# Editing an antibody Fv against a rhodanese-like domain

The starting design is an antibody Fv modelled against a rhodanese-like domain-containing protein from Flavobacteriaceae.

Target: MTIASGSIWHSFLEQDANPEVLYVKSENEPEGTTRFGALSIPLHNTKSFKRTIENLDKQKHYYVYSKSGKSGAIACQNMEDAGFVETINLNGGIANF

Starting design: VH: QVQLVQSGAEVKKPGSSVKVSCKASGGSISSYAISWVRQAPGQGLEWMGWINPNKGMINYAQKFQGRVIITADESSNTAYMELNSLKSEDTAVYYCAKAPRKSGAKTISQITIDFGIWGQGTMVTVSS VL: DIVLTQTPLSLPVSLGDQASISCRSSQSVVNIDGENKLHWYLQKPGQSPKLLIYKASNRASGVPDRFSGSGSGTDFTLKISRVEAEDLGVYFCSQDLSLSRITFGAGTKLELK

Numbering is sequential along each chain, with binder residues marked VH or VL and all others belonging to the target. CDR-H2 runs along the target's N-terminal strand, CDR-H3 lies against helical Phe12 and neighboring strands, and CDR-L3 meets Glu80, Val85 and Glu86. All structures and outcomes here are computed, and none is measured. Each design is compared with the template, the best design so far.

Design 1. VH N59H replaces a CDR-H2 asparagine that hydrogen-bonds to Thr2. The result is a poorer predicted binder, with no reliable pose. The larger imidazole may be unable to reproduce the amide's bonding geometry.

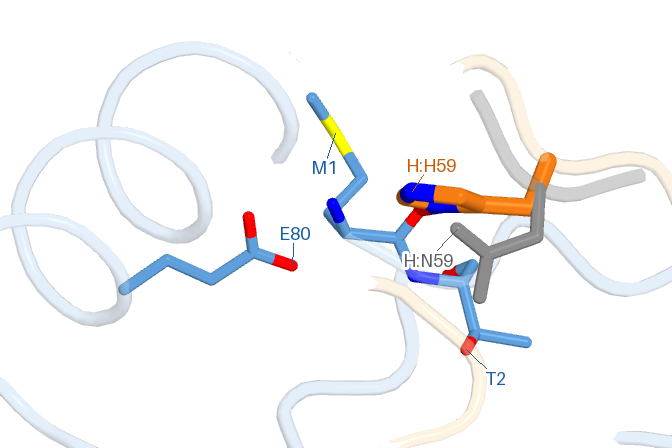
VH N59H near Met1, Thr2 and Glu80, with the old side chain gray, the new one orange and target residues blue. In every panel, a dashed line is a polar contact in that particular model; the text follows the consensus of the predictions, so the two can differ.

Design 2. VH I108V + VL S98K + VL S100N alters both CDR3 loops. VH Ile108 rests against Phe12, His61, Glu86 and Ile88, VL Ser98 bonds to the Val85 backbone, and VL Ser100 touches Met1 and bonds to Glu80. Predicted affinity is much lower. The complex is too uncertain to read, though reduced packing and disturbed hydrogen bonds could both contribute.

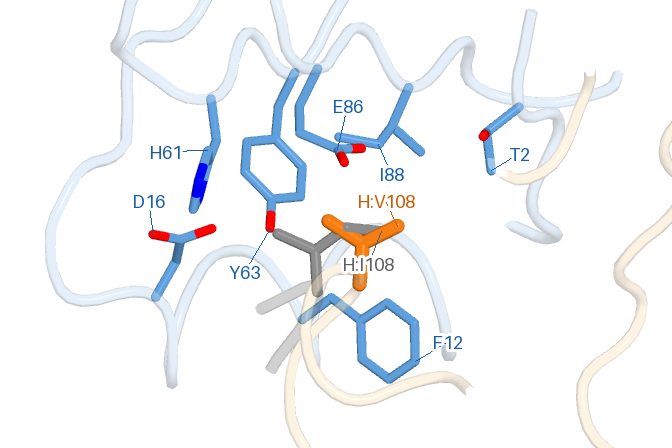
VH I108V with Phe12, His61, Glu86 and Ile88.

Design 3. VH I58P changes a CDR-H2 residue whose backbone pairs with that of Ile3. The edit is expected to hurt, and the docking becomes uncertain. Proline lacks an amide hydrogen and restricts the backbone, which probably disrupts the pairing.

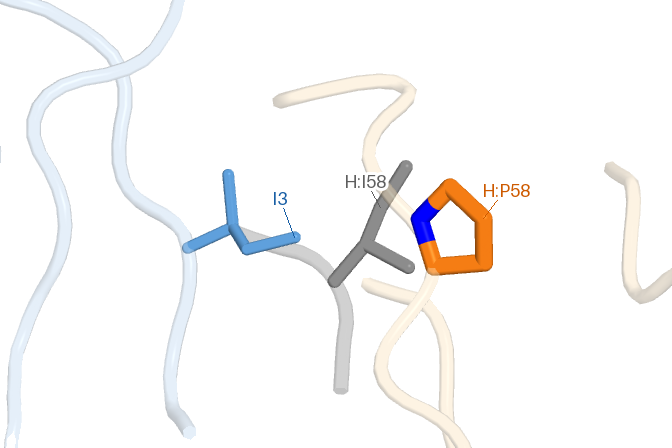
VH I58P beside Ile3.

Design 4. VH A105V + S109R enlarges two CDR-H3 residues that graze Phe12 and His61, respectively. This design is predicted to bind more weakly. No dependable pose emerges, so crowding at either site is only a possibility.

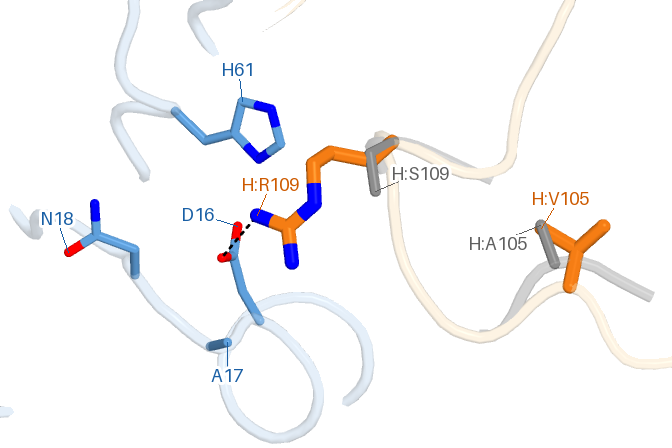
VH A105V and S109R near Asp16, Ala17, Asn18 and His61.

Design 5. VH I111G + VL S100R + VL R101V replaces an isoleucine lying against Phe12 and two residues that bond to Glu80, the serine also touching Met1. Together they are predicted to be very harmful. The placement is unresolved, but glycine cannot cover an aromatic ring and valine has no side-chain hydrogen-bond donor, so several losses may combine.

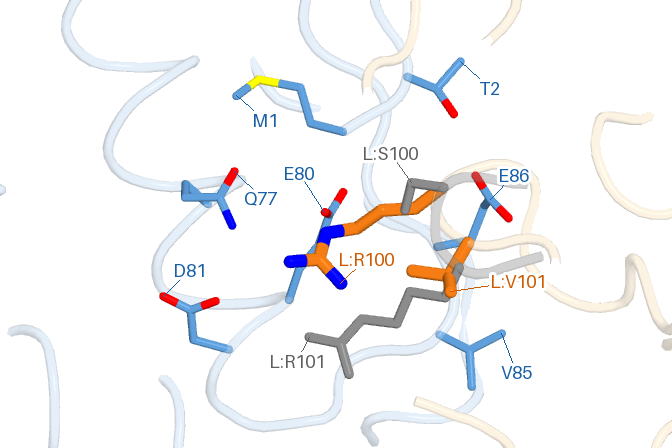
VL S100R and R101V laid onto the template's pose, near Met1, Glu80 and Asp81.

Design 6. In VH K106G + VH T107K + VL L99F, the original lysine skims Ser11, Phe12 and Gln15, and the threonine touches Gln15. The leucine lies against Glu86 and bonds to it through its own backbone. The variant is a much poorer predicted binder and has no trustworthy pose. A looser CDR-H3 or an oversized ring beside Glu86 could be responsible.

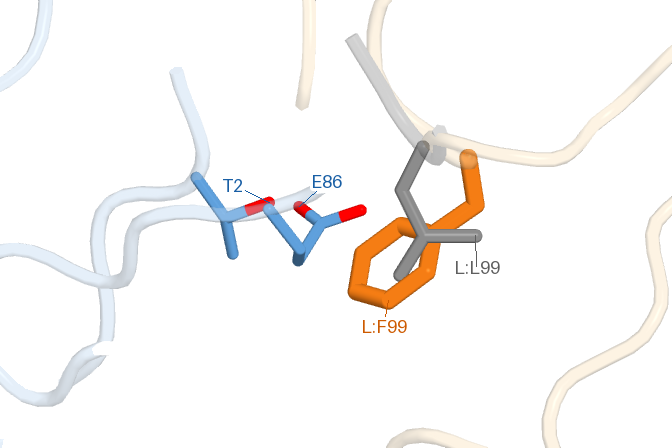
VL L99F with Thr2 and Glu86.

Design 7. VH I108L + VH S109F + VL L97M changes the isoleucine against Phe12 and the strands, the serine skirting His61, and a leucine just reaching Val85 and Glu86. Predicted affinity falls, and no clear binding mode remains. The edits all supply hydrophobic side chains, so shape may matter more here than hydrophobicity alone.

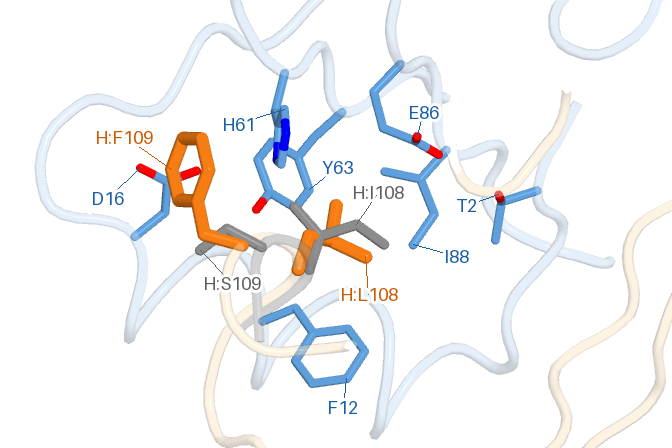
VH I108L and S109F near Phe12, His61, Tyr63 and Ile88.

Design 8. VH K106N removes a charge in marginal contact with Ser11, Phe12 and Gln15. The edit is predicted to be harmless, and the template stays. Asparagine makes the same faint contacts, suggesting that the charge contributes little.

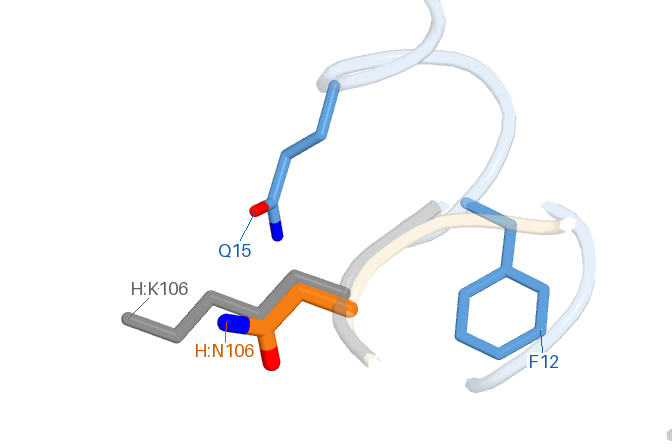
VH K106N beside Phe12 and Gln15.

Design 9. VL L97Y replaces the CDR-L3 leucine at the edge of Val85 and Glu86. It is predicted to bind more tightly and becomes the template. VL Tyr97 leans on Val85 and hydrogen-bonds to Gln59. A long ring with a polar tip appears well suited to these neighboring nonpolar and polar groups.

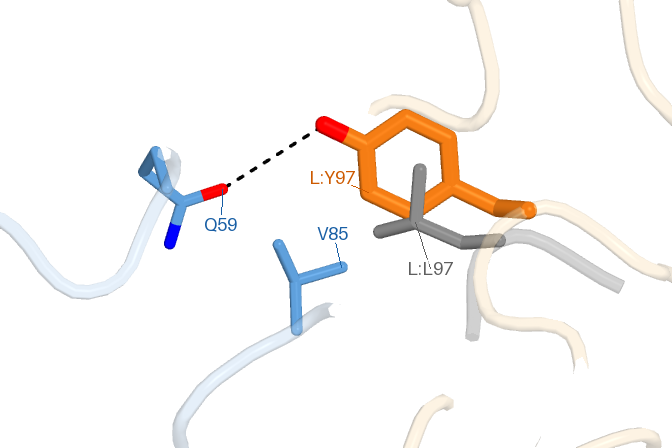
VL L97Y with Gln59 and Val85.

Design 10. VH K55L + VL Y97F + VL L99P changes the new tyrosine, the leucine bonded to Glu86, and a lysine that touches Ile8 and bonds through its backbone to Ser5. Predicted affinity is about the same, and the edits are dropped. VH Leu55 makes only glancing contacts, VL Phe97 has no steady partner, and VL Pro99 touches Glu86 without bonding. VL Ser100 gives up Glu80, but it and VL Ser98 gain bonds to Glu86, perhaps offsetting the losses.

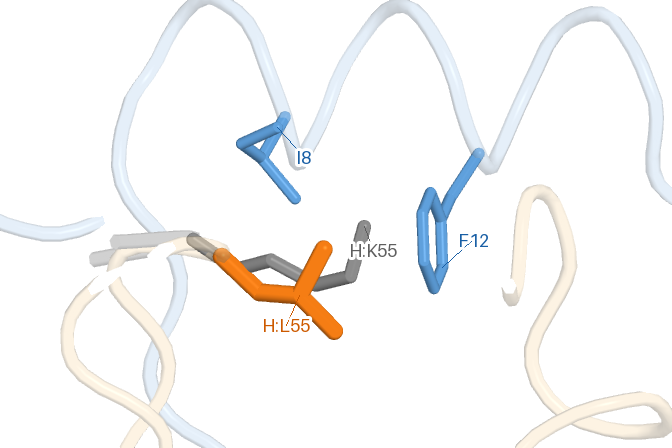
VH K55L near Ile8 and Phe12.

Design 11. VH G56L + VL S98Y enlarges a glycine paired with the Ser5 backbone and the serine bonded to the Val85 backbone. The combination is expected to hurt. VH Leu56 keeps the pairing and adds contact with Ser5, while VL Tyr98 touches Val85 without the hydrogen bond. That lost bond is a plausible cause, although neither edit is tested alone.

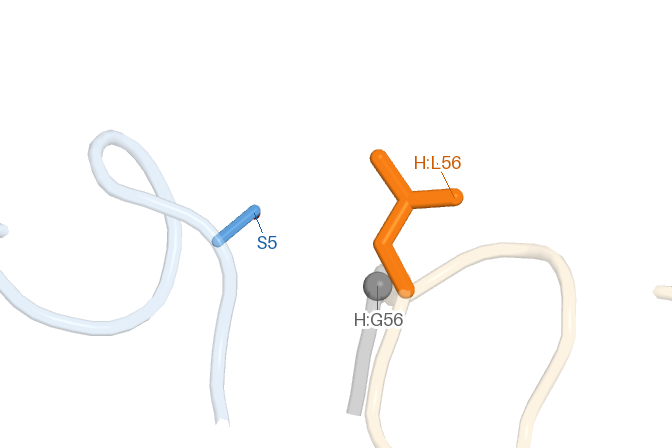
VH G56L beside Ser5.

Design 12. VH G56T + I58W + T107R changes the residues paired with Ser5 and Ile3, along with the threonine touching Gln15. This is a far better predicted binder and the new template. Both backbone pairings persist, while VH Thr56 reaches Ile8 and VH Trp58 covers Ile3 and Asn91. VH Arg107 still meets Gln15, VH Trp50 gains Thr2, and VH Lys55 loses Ile8. Extra packing around an intact backbone pairing likely helps, but the credit cannot be divided.

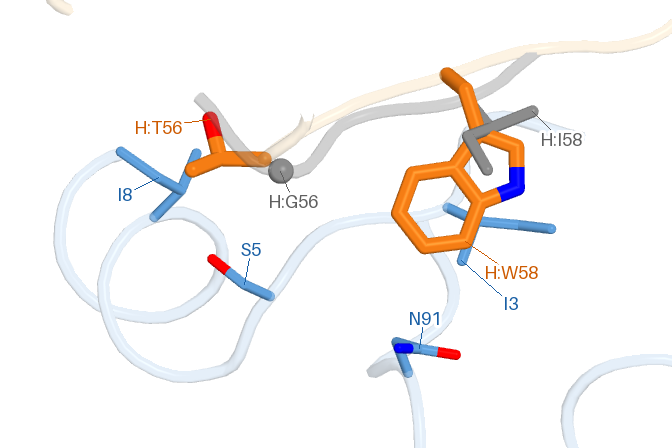
VH G56T and I58W with Ile3, Ser5, Ile8 and Asn91.

Design 13. VH A99N + G104N alters two CDR-H3 residues with no stable target contact. The pair is predicted to be helpful and is carried forward. Neither asparagine engages the target, although VL Ile32 gains contact with Ala17. The contacts do not explain the gain well, and a change in loop shape is one possibility.

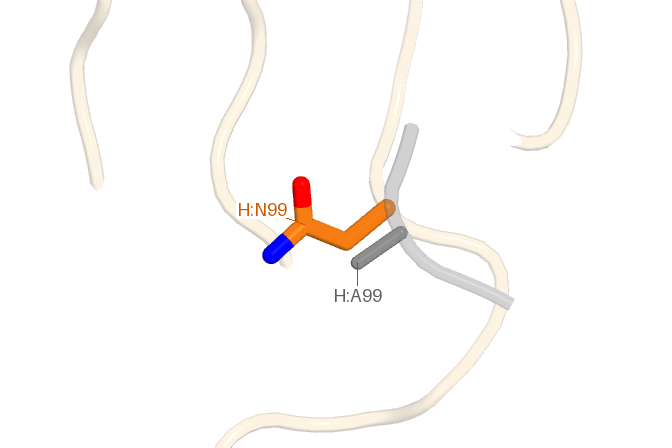
VH A99N, with no target residue close enough to be drawn.

Design 14. VH W58Y + VH S109Q + VL I32Y replaces the tryptophan over Ile3 and Asn91, the serine near His61, and a CDR-L1 isoleucine against Ala17 and Asn18. Predicted affinity is lower. VH Tyr58 keeps Ile3 but loses Asn91, VL Tyr32 disengages, and VH Ile108 loses Glu86. These losses seem to outweigh the firmer contact of VH Gln109 with His61.

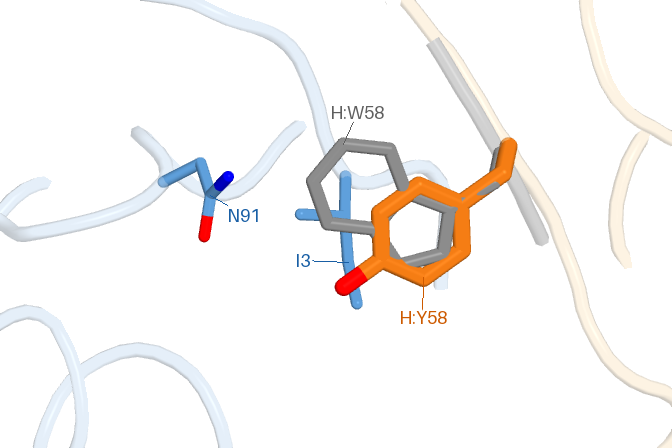
VH W58Y with Ile3 and Asn91.

Design 15. VH R101K + VL S98R changes an arginine with no lasting target contact and the serine bonded to Val85. Predicted binding is essentially unchanged, so the template stands. VL Arg98 bonds to the backbones of Glu80 and Phe84, and VL Arg101 forms salt bridges with Glu80 and Asp81. VH Gln62 trades Asp81 for Gln77, and VL Ile32 loses Ala17. The new polar network apparently just substitutes for the old one.

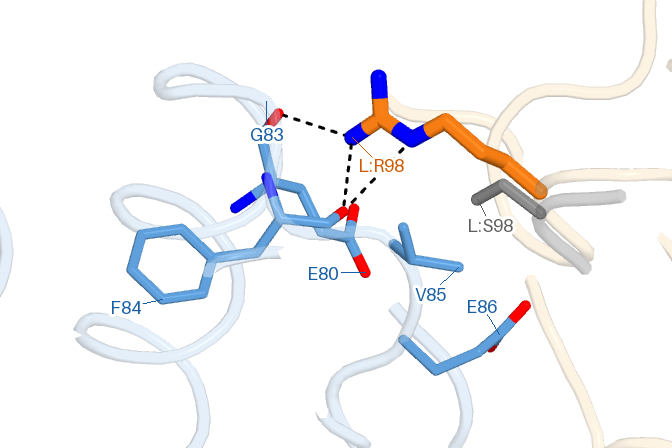
VL S98R with Glu80, Gly83, Phe84 and Val85.

Design 16. VH I108P replaces the isoleucine set among Phe12, His61, Glu86 and Ile88. It is predicted to bind much more weakly. Proline keeps Phe12 and Ile88 and reaches Tyr63, but loses His61 and Glu86. VH Arg107 cedes Gln15 to VH Lys106, and VL Ile32 leaves Ala17 and Asn18, suggesting both a poorer local fit and a wider shift.

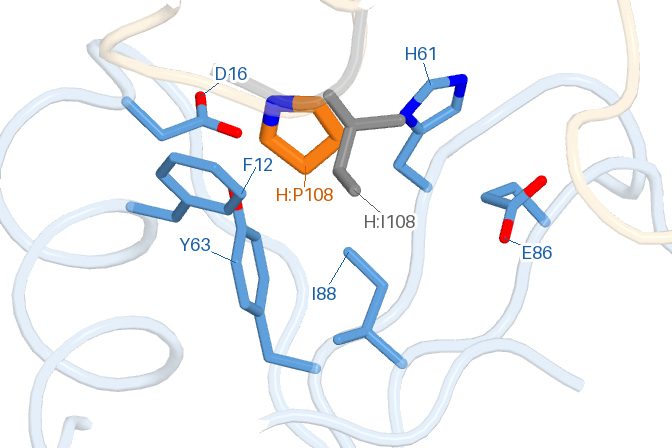
VH I108P with Phe12, His61, Tyr63, Glu86 and Ile88.

Design 17. VH N52L + P53R + K102A changes two CDR-H2 residues and one in CDR-H3, none in steady contact with the target. The set is expected to help and becomes the template. VH Leu52 and VH Arg53 brush Ile8 and Phe12, while VH Ala102 stays clear. VH Thr56 adds a bond to Ser5 and VH Met57 reaches Thr2, although the contacts with Asp81 and Ala17 lapse. CDR-H2 may be seated better, with no single edit shown to be responsible.

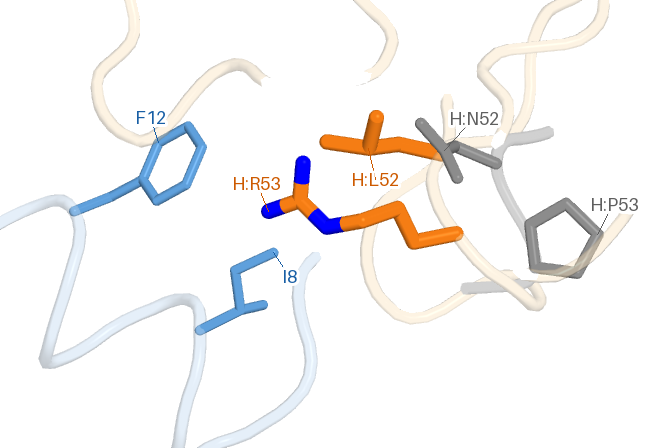
VH N52L and P53R near Ile8 and Phe12.

Design 17 is the best overall, a far better predicted binder than the start, with a confidently modelled interface. It carries VH N52L + P53R + G56T + I58W + A99N + K102A + G104N + T107R and VL L97Y.

Final design: VH: QVQLVQSGAEVKKPGSSVKVSCKASGGSISSYAISWVRQAPGQGLEWMGWILRNKTMWNYAQKFQGRVIITADESSNTAYMELNSLKSEDTAVYYCAKNPRASNAKRISQITIDFGIWGQGTMVTVSS VL: DIVLTQTPLSLPVSLGDQASISCRSSQSVVNIDGENKLHWYLQKPGQSPKLLIYKASNRASGVPDRFSGSGSGTDFTLKISRVEAEDLGVYFCSQDYSLSRITFGAGTKLELK

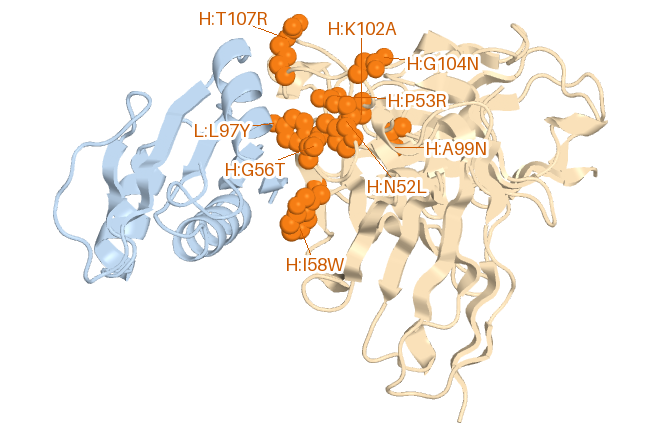
The final complex, with the target pale blue, the binder pale orange and side chains that differ from the start as orange spheres.

The predictions favor a binder that pairs its backbone with Ile3 and Ser5 and adds packing around that pairing, here through VH Thr56 and VH Trp58. A compact amide at VH 59 suits Thr2. Phe12 is covered by the hydrophobic VH Met57, VH Ile108 and VH Ile111, with VH Ile108 also spanning His61, Glu86 and Ile88. In CDR-L3, the predictions favor tyrosine at VL 97 for Gln59 and Val85, and hydrogen-bonding groups at VL 98 to 101 facing Glu80, Glu86 and the nearby backbone.

The clearest edits to avoid are proline at VH 58 or VH 108 and histidine at VH 59. Other replacements of VH Ile108 and larger residues at VH 109 also accompany lower predicted affinity, though only in combinations. Added salt bridges to Glu80 and Asp81 bring no net predicted gain in the design that forms them.